The target is the PRC barrel domain of ribosome maturation factor RimM from Syntrophobacter fumaroxidans.

Target sequence: EGEYYHYRLIGLDIVTLDGESLGVLRKIIETGGNDVYVAEREGREILIPAIEDVIREIDLERKRMVVDLPEGL

Starting minibinder sequence: MNLKLSKRDVENIVREAMEYLKSGGAIFFSDKQKRKPMKILKELGEKGAEDADELLKKLKKIIKKYGLSPDNADILIAMAELLIEKVERERQ

Predicted structure:
């Protein structure tokens, strides 16, 4: 958080460690705590907490963000 | 951007947030931990609000009452903000 300007992150493809696409980063919500990234795929929204344990890689050249999802998703 | 909310707007926001929780879209709401978020949303709907700032302030206060983890609190707050934005968008 805070190391990347939000405008550089909008539009990234969000993928899991296994390569599954969760959608495109459409919005970043500031909550007073950790930011929440909003991925959109086929009209559905997925909310991803922007914490170090979850956000594993941000590749601006390939326009990808790699996330490590908790076991329950 | 303090959006005025009707009673129906608040009911729709709460209902859609509850549907989101049931669908499993929130990453940190395990099956074991969905009970508190549902109670929080129900109380929010019962208390109501007349605008977006009041709704979010009340939500944060109710979250403190029930004691969610910080990550789950952030998700619930973000859901409310998204749904408030949807209300604003649909009025235009």
């Amino acid at each position: 958080e805070g190391e990347y300007y939000h405008y550089r992150l909008i539009g990234l493809d969000i993928v899991t460690l296994d390569g599954e696409s969760l959608g495109v980063l459409r919005k970043i919500i500031e909550t007073g705590g950790n930011d929440v990234y909003v991925a959109e795929r086929e009209g559905r929204e997925i909310l991803i907490p922007a914490i170090e344990d979850v956000i594993r890689e941000i590749d601006l050249e390939r326009k990808r963000m790699v996330v490590d999802l908790p076991e329950g998703l | 951007m303090n959006l005025k909310l009707s009673k129906r707007d608040v009911e729709n926001i709460v209902r859609e947030a509850m549907e989101y929780l049931k669908s499993g879209g929130a990453i940190f709401f395990s099956d074991k931990q969905k009970r508190k978020p549902m109670k929080i949303l129900k109380e929010l709907g019962e208390k109501g609000a007349e605008d977006a700032d009041e709704l979010l302030k009340k939500l944060k206060k109710i979250i403190k009452k029930y004691g969610l983890s910080p990550d789950n609190a952030d998700i619930l707050i973000a859901m409310a903000e998204l749904l408030i934005e949807k209300v604003e968008r649909e009025r235009q």

None of these binders has been made or tested, so all structures and binding outcomes are computed predictions.

## Candidate 1: I75→F

Problem: In helix 4, binder I75 rests against target V36, L47 and P49. Is the design predicted to bind worse after I75→F?

Solution: Yes, it binds worse, and the starting sequence remains the working design. The mutant has no reliable modelled pose, so its contacts are unknown. The aromatic ring may be too bulky for this hydrophobic patch.

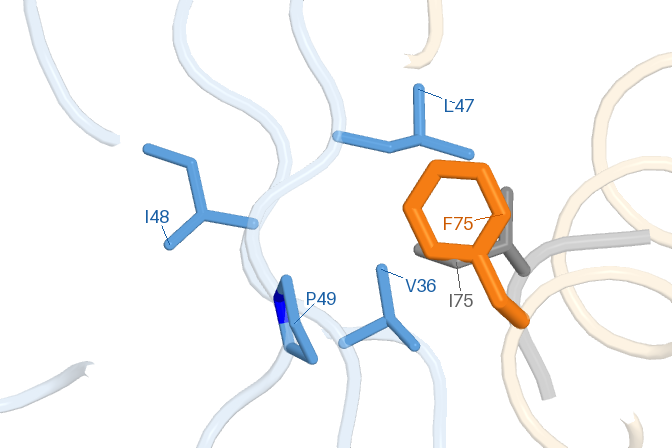
I75→F, with the old side chain in gray, the new one in orange, and target V36, L47, I48 and P49 in blue. In every panel, a dashed line is a polar contact in that particular model; the discussion ignores those that don't recur across predictions.

## Candidate 2: A78→D

Problem: Binder A78, in helix 4, sits against target I29 and V36. Does A78→D do anything to predicted binding?

Solution: Yes, it weakens it, so alanine stays. The mutant cannot be placed on the target with confidence. A likely cause is the cost of burying a carboxylate against nonpolar side chains.

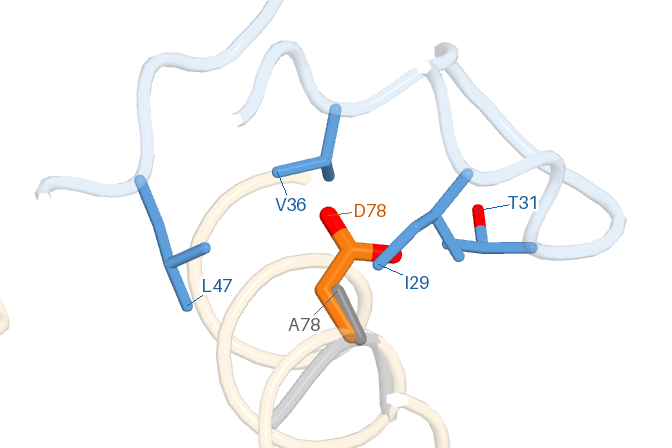
A78→D, overlaid on the earlier design's pose, with target I29, T31, V36 and L47.

## Candidate 3: L82→H

Problem: Binder L82, in helix 4, contacts target K27, I29, V38 and L47. What happens to predicted binding with L82→H?

Solution: It is roughly unchanged, and leucine stays. Histidine touches target I29 and E45 and hydrogen-bonds to K27 and E45, while binder K86 gains a salt bridge to target E45. Losses may offset these gains: binder D74 loses its hydrogen bond to target T31, and binder I75 leaves target V36 and L47.

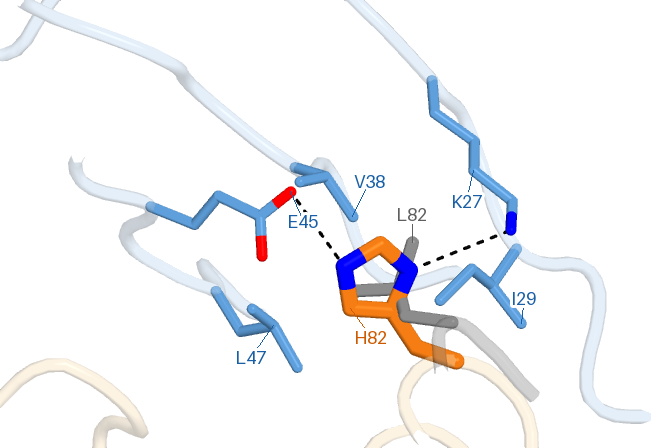
L82→H beside target K27, I29, V38, E45 and L47.

## Candidate 4: E85→Y

Problem: Binder E85, in helix 4, forms a salt bridge with target K27. Would E85→Y strengthen the modelled grip?

Solution: No, it stays roughly where it was, and E85 is retained. Tyrosine only grazes target K27, and binder F28 loses target P49 and P70. New contacts may compensate: binder I27 makes a backbone hydrogen bond with target L47, binder F29 meets target P70, and binder K86 pairs with target E45.

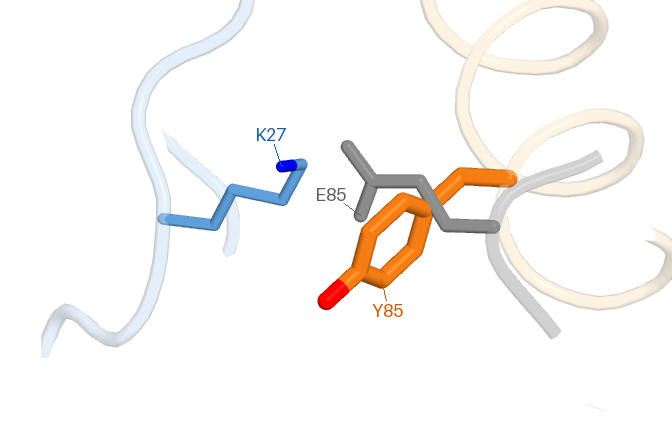
E85→Y beside target K27.

## Candidate 5: Y20→W

Problem: In helix 1, binder Y20 lies against target L47 and hydrogen-bonds to the backbone of target E45. Is binding expected to be worse after Y20→W?

Solution: No, it is about the same, so tyrosine stays. Tryptophan preserves both interactions and adds packing against target E45. Either aromatic hydrogen-bond donor seems able to do this job.

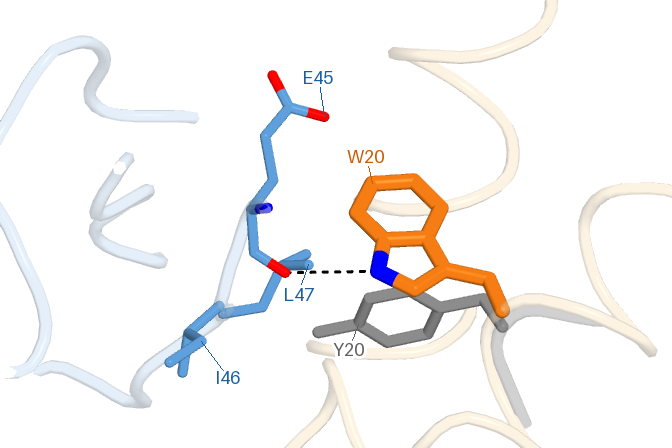
Y20→W with target E45, I46 and L47.

## Candidate 6: D71→G

Problem: Binder D71, in helix 4, hydrogen-bonds to target N34. Does D71→G affect predicted binding at all?

Solution: Yes, it strengthens it greatly, and this becomes the working design. Glycine only brushes target P49 and I51, and binder I75 loses target V36, but binder D74 gains a hydrogen bond to target N34. Removing one of two nearby carboxylates may free the other to engage that asparagine more favorably.

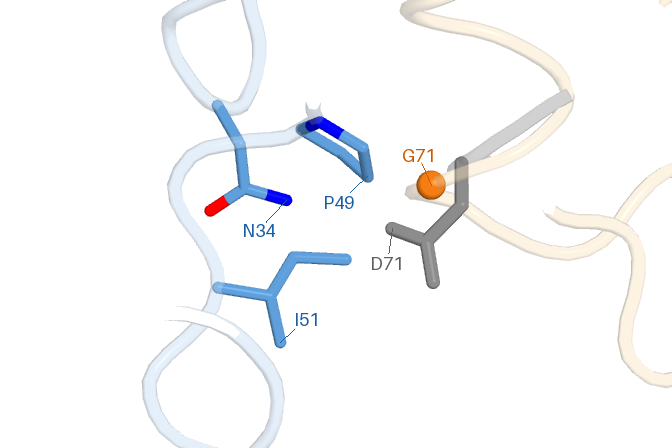
D71→G near target N34, P49 and I51.

## Candidate 7: I27→M

Problem: Binder loop residue I27 leans on target L73. What happens to computed binding if we go with I27→M?

Solution: Very little, and isoleucine stays. Methionine lies against target L22, I46 and L69 instead, apparently trading one hydrophobic contact for others of similar worth.

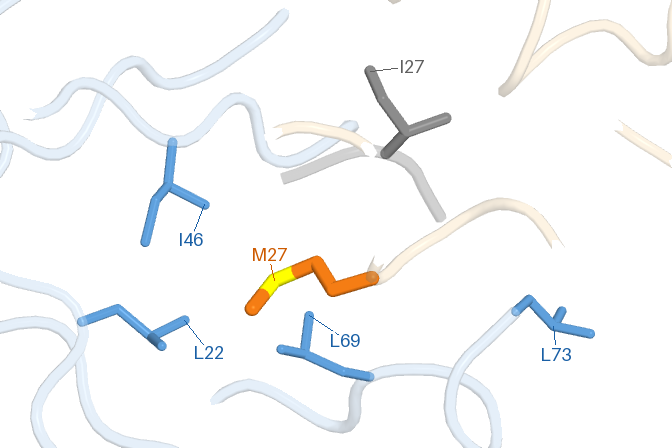
I27→M, with the old binder overlaid on the new pose, near target L22, I46, L69 and L73.

## Candidate 8: D74→G

Problem: In helix 4, binder D74 rests on target G33 and N34 and hydrogen-bonds to T31, N34 and the N34 backbone. Would D74→G strengthen the predicted grip?

Solution: No, it weakens the grip, so aspartate stays. Glycine hardly reaches target T31, N34 and V36. The lost hydrogen bonds probably outweigh any relief from binder R89 moving away from the similarly charged target K27.

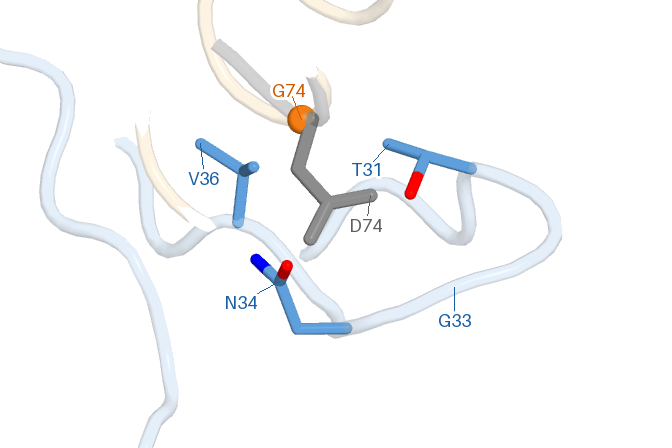
D74→G with target T31, G33, N34 and V36.

## Candidate 9: L82→I

Problem: Binder L82 reaches from helix 4 to target K27, I29, V38 and L47. After L82→I, is predicted binding worse than the working design's?

Solution: No, it is about the same, and leucine is retained. Isoleucine keeps only target I29 and L47, suggesting that the other contacts contribute little.

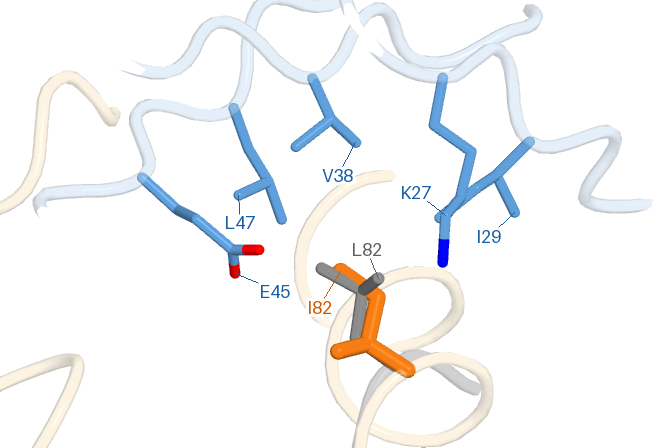
L82→I among target K27, I29, V38, E45 and L47.

## Candidate 10: M79→F

Problem: Binder M79, in helix 4, just skims target L47 in the working design. Does M79→F do anything to modelled binding?

Solution: Not really; it is neutral, and methionine stays. Phenylalanine settles against target L47 while binder Y20 loses its packing there, so one contact may simply replace another. Binder R89 also moves away from target K27.

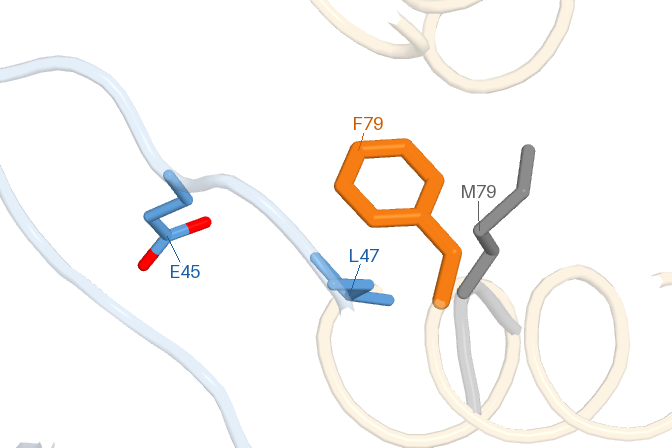
M79→F beside target E45 and L47.

## Candidate 11: F29→D

Problem: Binder loop residue F29 makes only glancing contact with target L73. What happens to predicted binding with F29→D?

Solution: It is roughly unchanged, and the mutation is set aside. Aspartate finds no lasting partner, consistent with a peripheral position. Binder Y20 loses its hydrogen bond to the target E45 backbone, perhaps balanced by reduced repulsion between binder R89 and target K27.

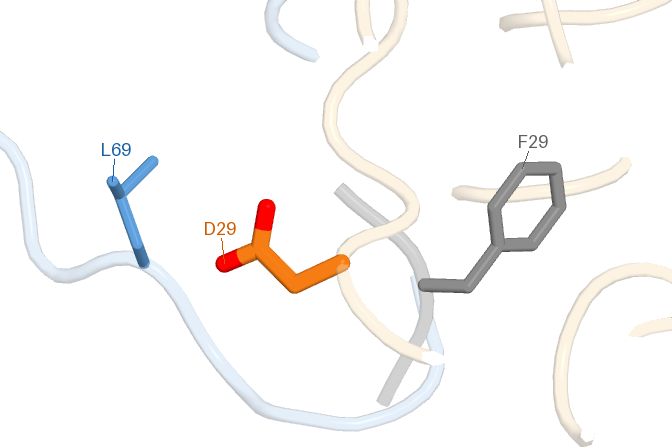
F29→D, with the old binder overlaid on the new pose, near target L69.

## Candidate 12: L82→E

Problem: Binder L82, in helix 4, touches target K27, I29, V38 and L47. Would L82→E tighten the computed grip?

Solution: No, it stays about where it was, so leucine remains. Glutamate keeps target I29 and forms a salt bridge with target K27, but sits near the negative target E45. Binder Y20 also loses its hydrogen bond to that residue's backbone. Gains and losses plausibly cancel.

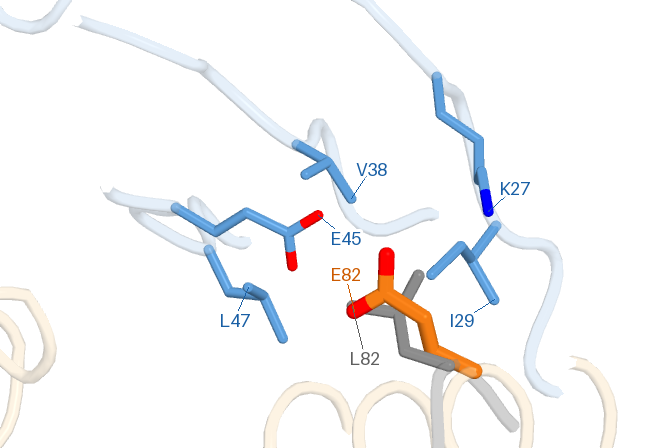
L82→E with target K27, I29, V38, E45 and L47.

## Candidate 13: D74→Y

Problem: From helix 4, binder D74 touches target G33 and N34 and hydrogen-bonds to T31, N34 and the N34 backbone. Is the design predicted to bind worse after D74→Y?

Solution: Yes, far worse, and aspartate stays. Tyrosine lies across target T31, G33, N34 and I51 and still hydrogen-bonds to N34, but the bonds to T31 and the backbone disappear. Binder L82 also loses target L47. Extra packing seems a poor substitute for well-placed polar contacts.

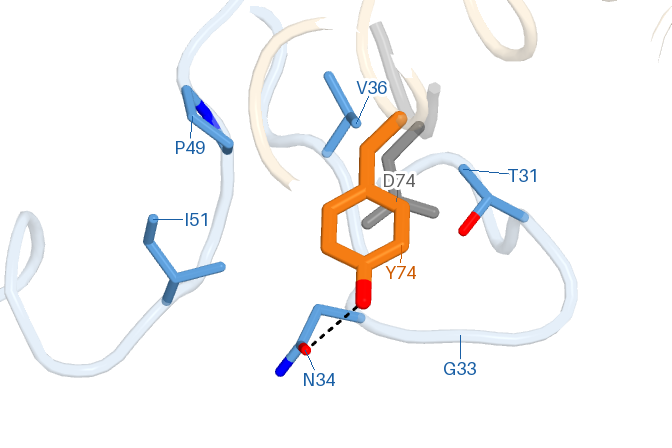
D74→Y among target T31, G33, N34, V36, P49 and I51.

## Candidate 14: I77→E

Problem: Binder I77, in helix 4, rests against target T31. Does I77→E change predicted binding at all?

Solution: Yes, it weakens it, so isoleucine stays. Glutamate scarcely meets target T31, although binder Y20 gains a hydrogen bond to the target I46 backbone and binder I75 regains target V36. Lost nonpolar packing, or added negative charge near binder D74, may be responsible.

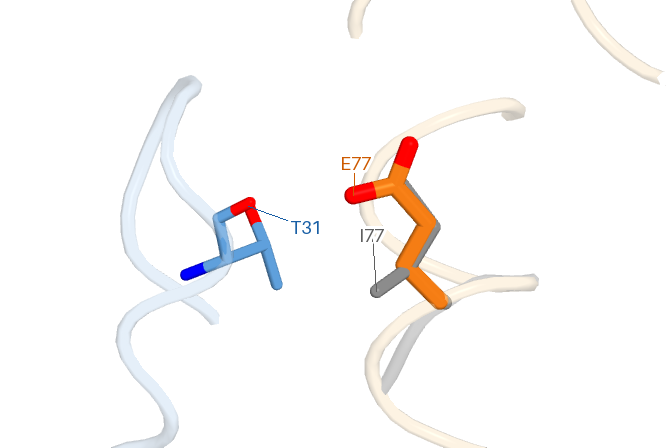
I77→E beside target T31.

## Candidate 15: D74→T

Problem: Binder D74, in helix 4, meets the target loop at G33 and N34, hydrogen-bonding to T31, N34 and the N34 backbone. What happens to modelled binding with D74→T?

Solution: It gets much weaker, and aspartate is retained. Threonine touches target T31, N34 and V36 without hydrogen-bonding to them. Elsewhere, binder I27 gains target P49 and binder I75 gains target V36. As with glycine and tyrosine, the likely problem is disruption of aspartate's hydrogen-bond network.

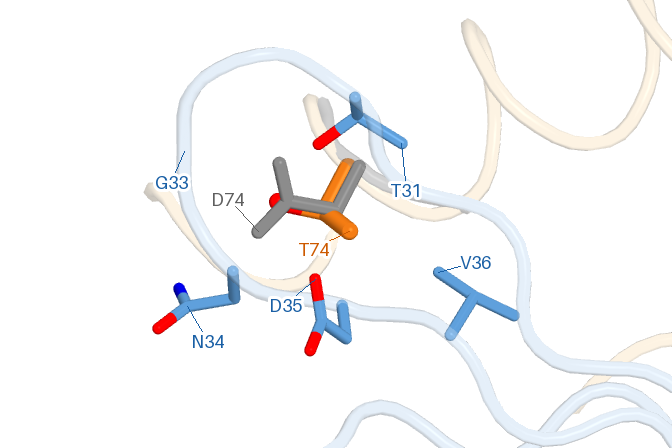
D74→T with target T31, G33, N34, D35 and V36.

## Candidate 16: G25→D

Problem: Binder loop residue G25 lightly brushes target I46. Would G25→D strengthen the predicted grip?

Solution: Yes, by a large margin, and the mutation joins the working design. Aspartate lies against target R44, and binder Q33 gains a hydrogen bond to the target L73 backbone. Attraction between opposite charges may help seat the loop, although no salt bridge is modelled.

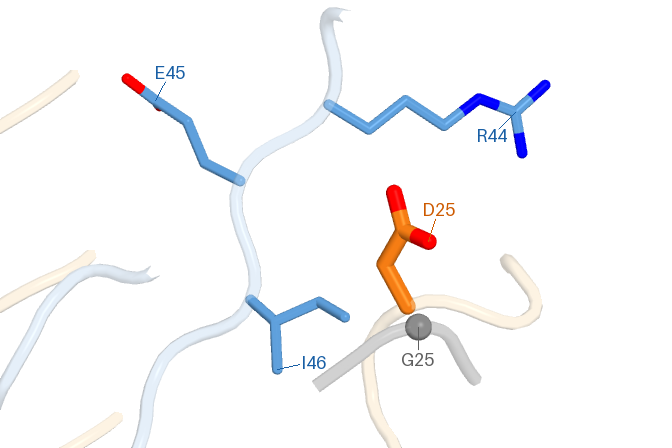
G25→D near target R44, E45 and I46.

## Candidate 17: Q33→R

Problem: In helix 2, binder Q33 touches target G72 and hydrogen-bonds to the target L73 backbone. After Q33→R, is binding expected to be worse than the working design's?

Solution: Yes, it is worse, so glutamine stays. Arginine makes no persistent target contact, and binder F28 loses target I48, L69 and P70. Glutamine may hold the end of the target chain in a position that supports this packing.

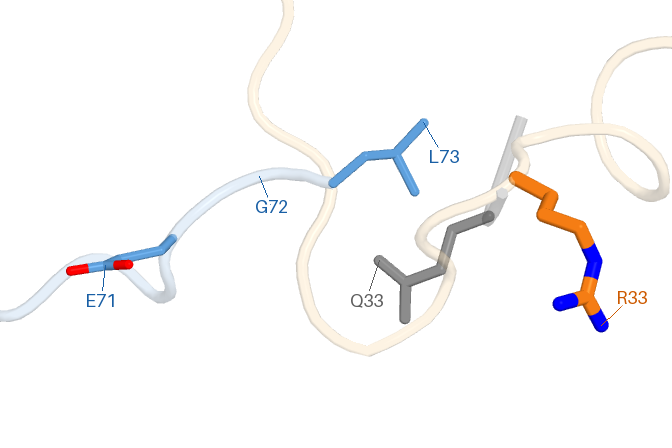
Q33→R with target E71, G72 and L73.

## Candidate 18: M79→K

Problem: Binder M79, in helix 4, now rests against target L47. Does M79→K do anything to predicted binding?

Solution: Not really; it is neutral, and methionine stays. Lysine keeps target L47 and forms a salt bridge with target E45, where binder D25 also gains packing and a hydrogen bond to the backbone. Losses may cancel this: binder F28 and S69 lose hydrogen bonds to the target L73 backbone, and binder Q33 leaves target G72.

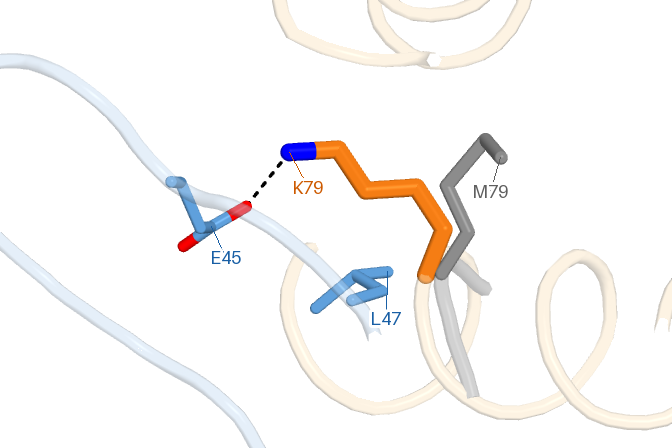
M79→K beside target E45 and L47.

## What this target wants

The best design overall is candidate 16, which carries D71→G and G25→D. It is predicted to bind far better than the start, with a confidently modelled interface.

Final sequence: MNLKLSKRDVENIVREAMEYLKSGDAIFFSDKQKRKPMKILKELGEKGAEDADELLKKLKKIIKKYGLSPGNADILIAMAELLIEKVERERQ

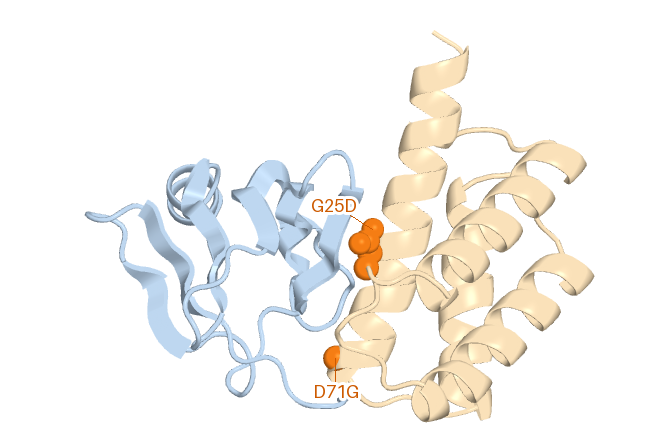
The final complex, with the target in pale blue, the binder in pale orange and side chains that differ from the start as orange spheres.

The predictions favor a binder whose helix 4 presents compact nonpolar side chains: I75 against target L47 and P49, A78 against target I29 and V36, and I77 against target T31. Beside them, they favor aspartate at binder position 74, hydrogen-bonded to target T31 and N34, and glycine over aspartate at binder position 71.

Outside that helix, they favor aspartate at binder position 25, next to target R44, and glutamine at binder position 33, bonded to the target L73 backbone. Binder F28 spreads over a hydrophobic patch that includes target I48, V54 and P70, though no mutation tests it directly. An aromatic hydrogen-bond donor suits binder position 20, and either isoleucine or methionine suits position 27. Binder positions 29, 79, 82 and 85 tolerate the substitutions tried, and new salt bridges from 79 or 82 bring no clear predicted gain.

The binder changes to avoid, according to the predictions, are replacing D74, placing a bulky ring at 75, adding negative charge at 77 or 78, and putting arginine at 33.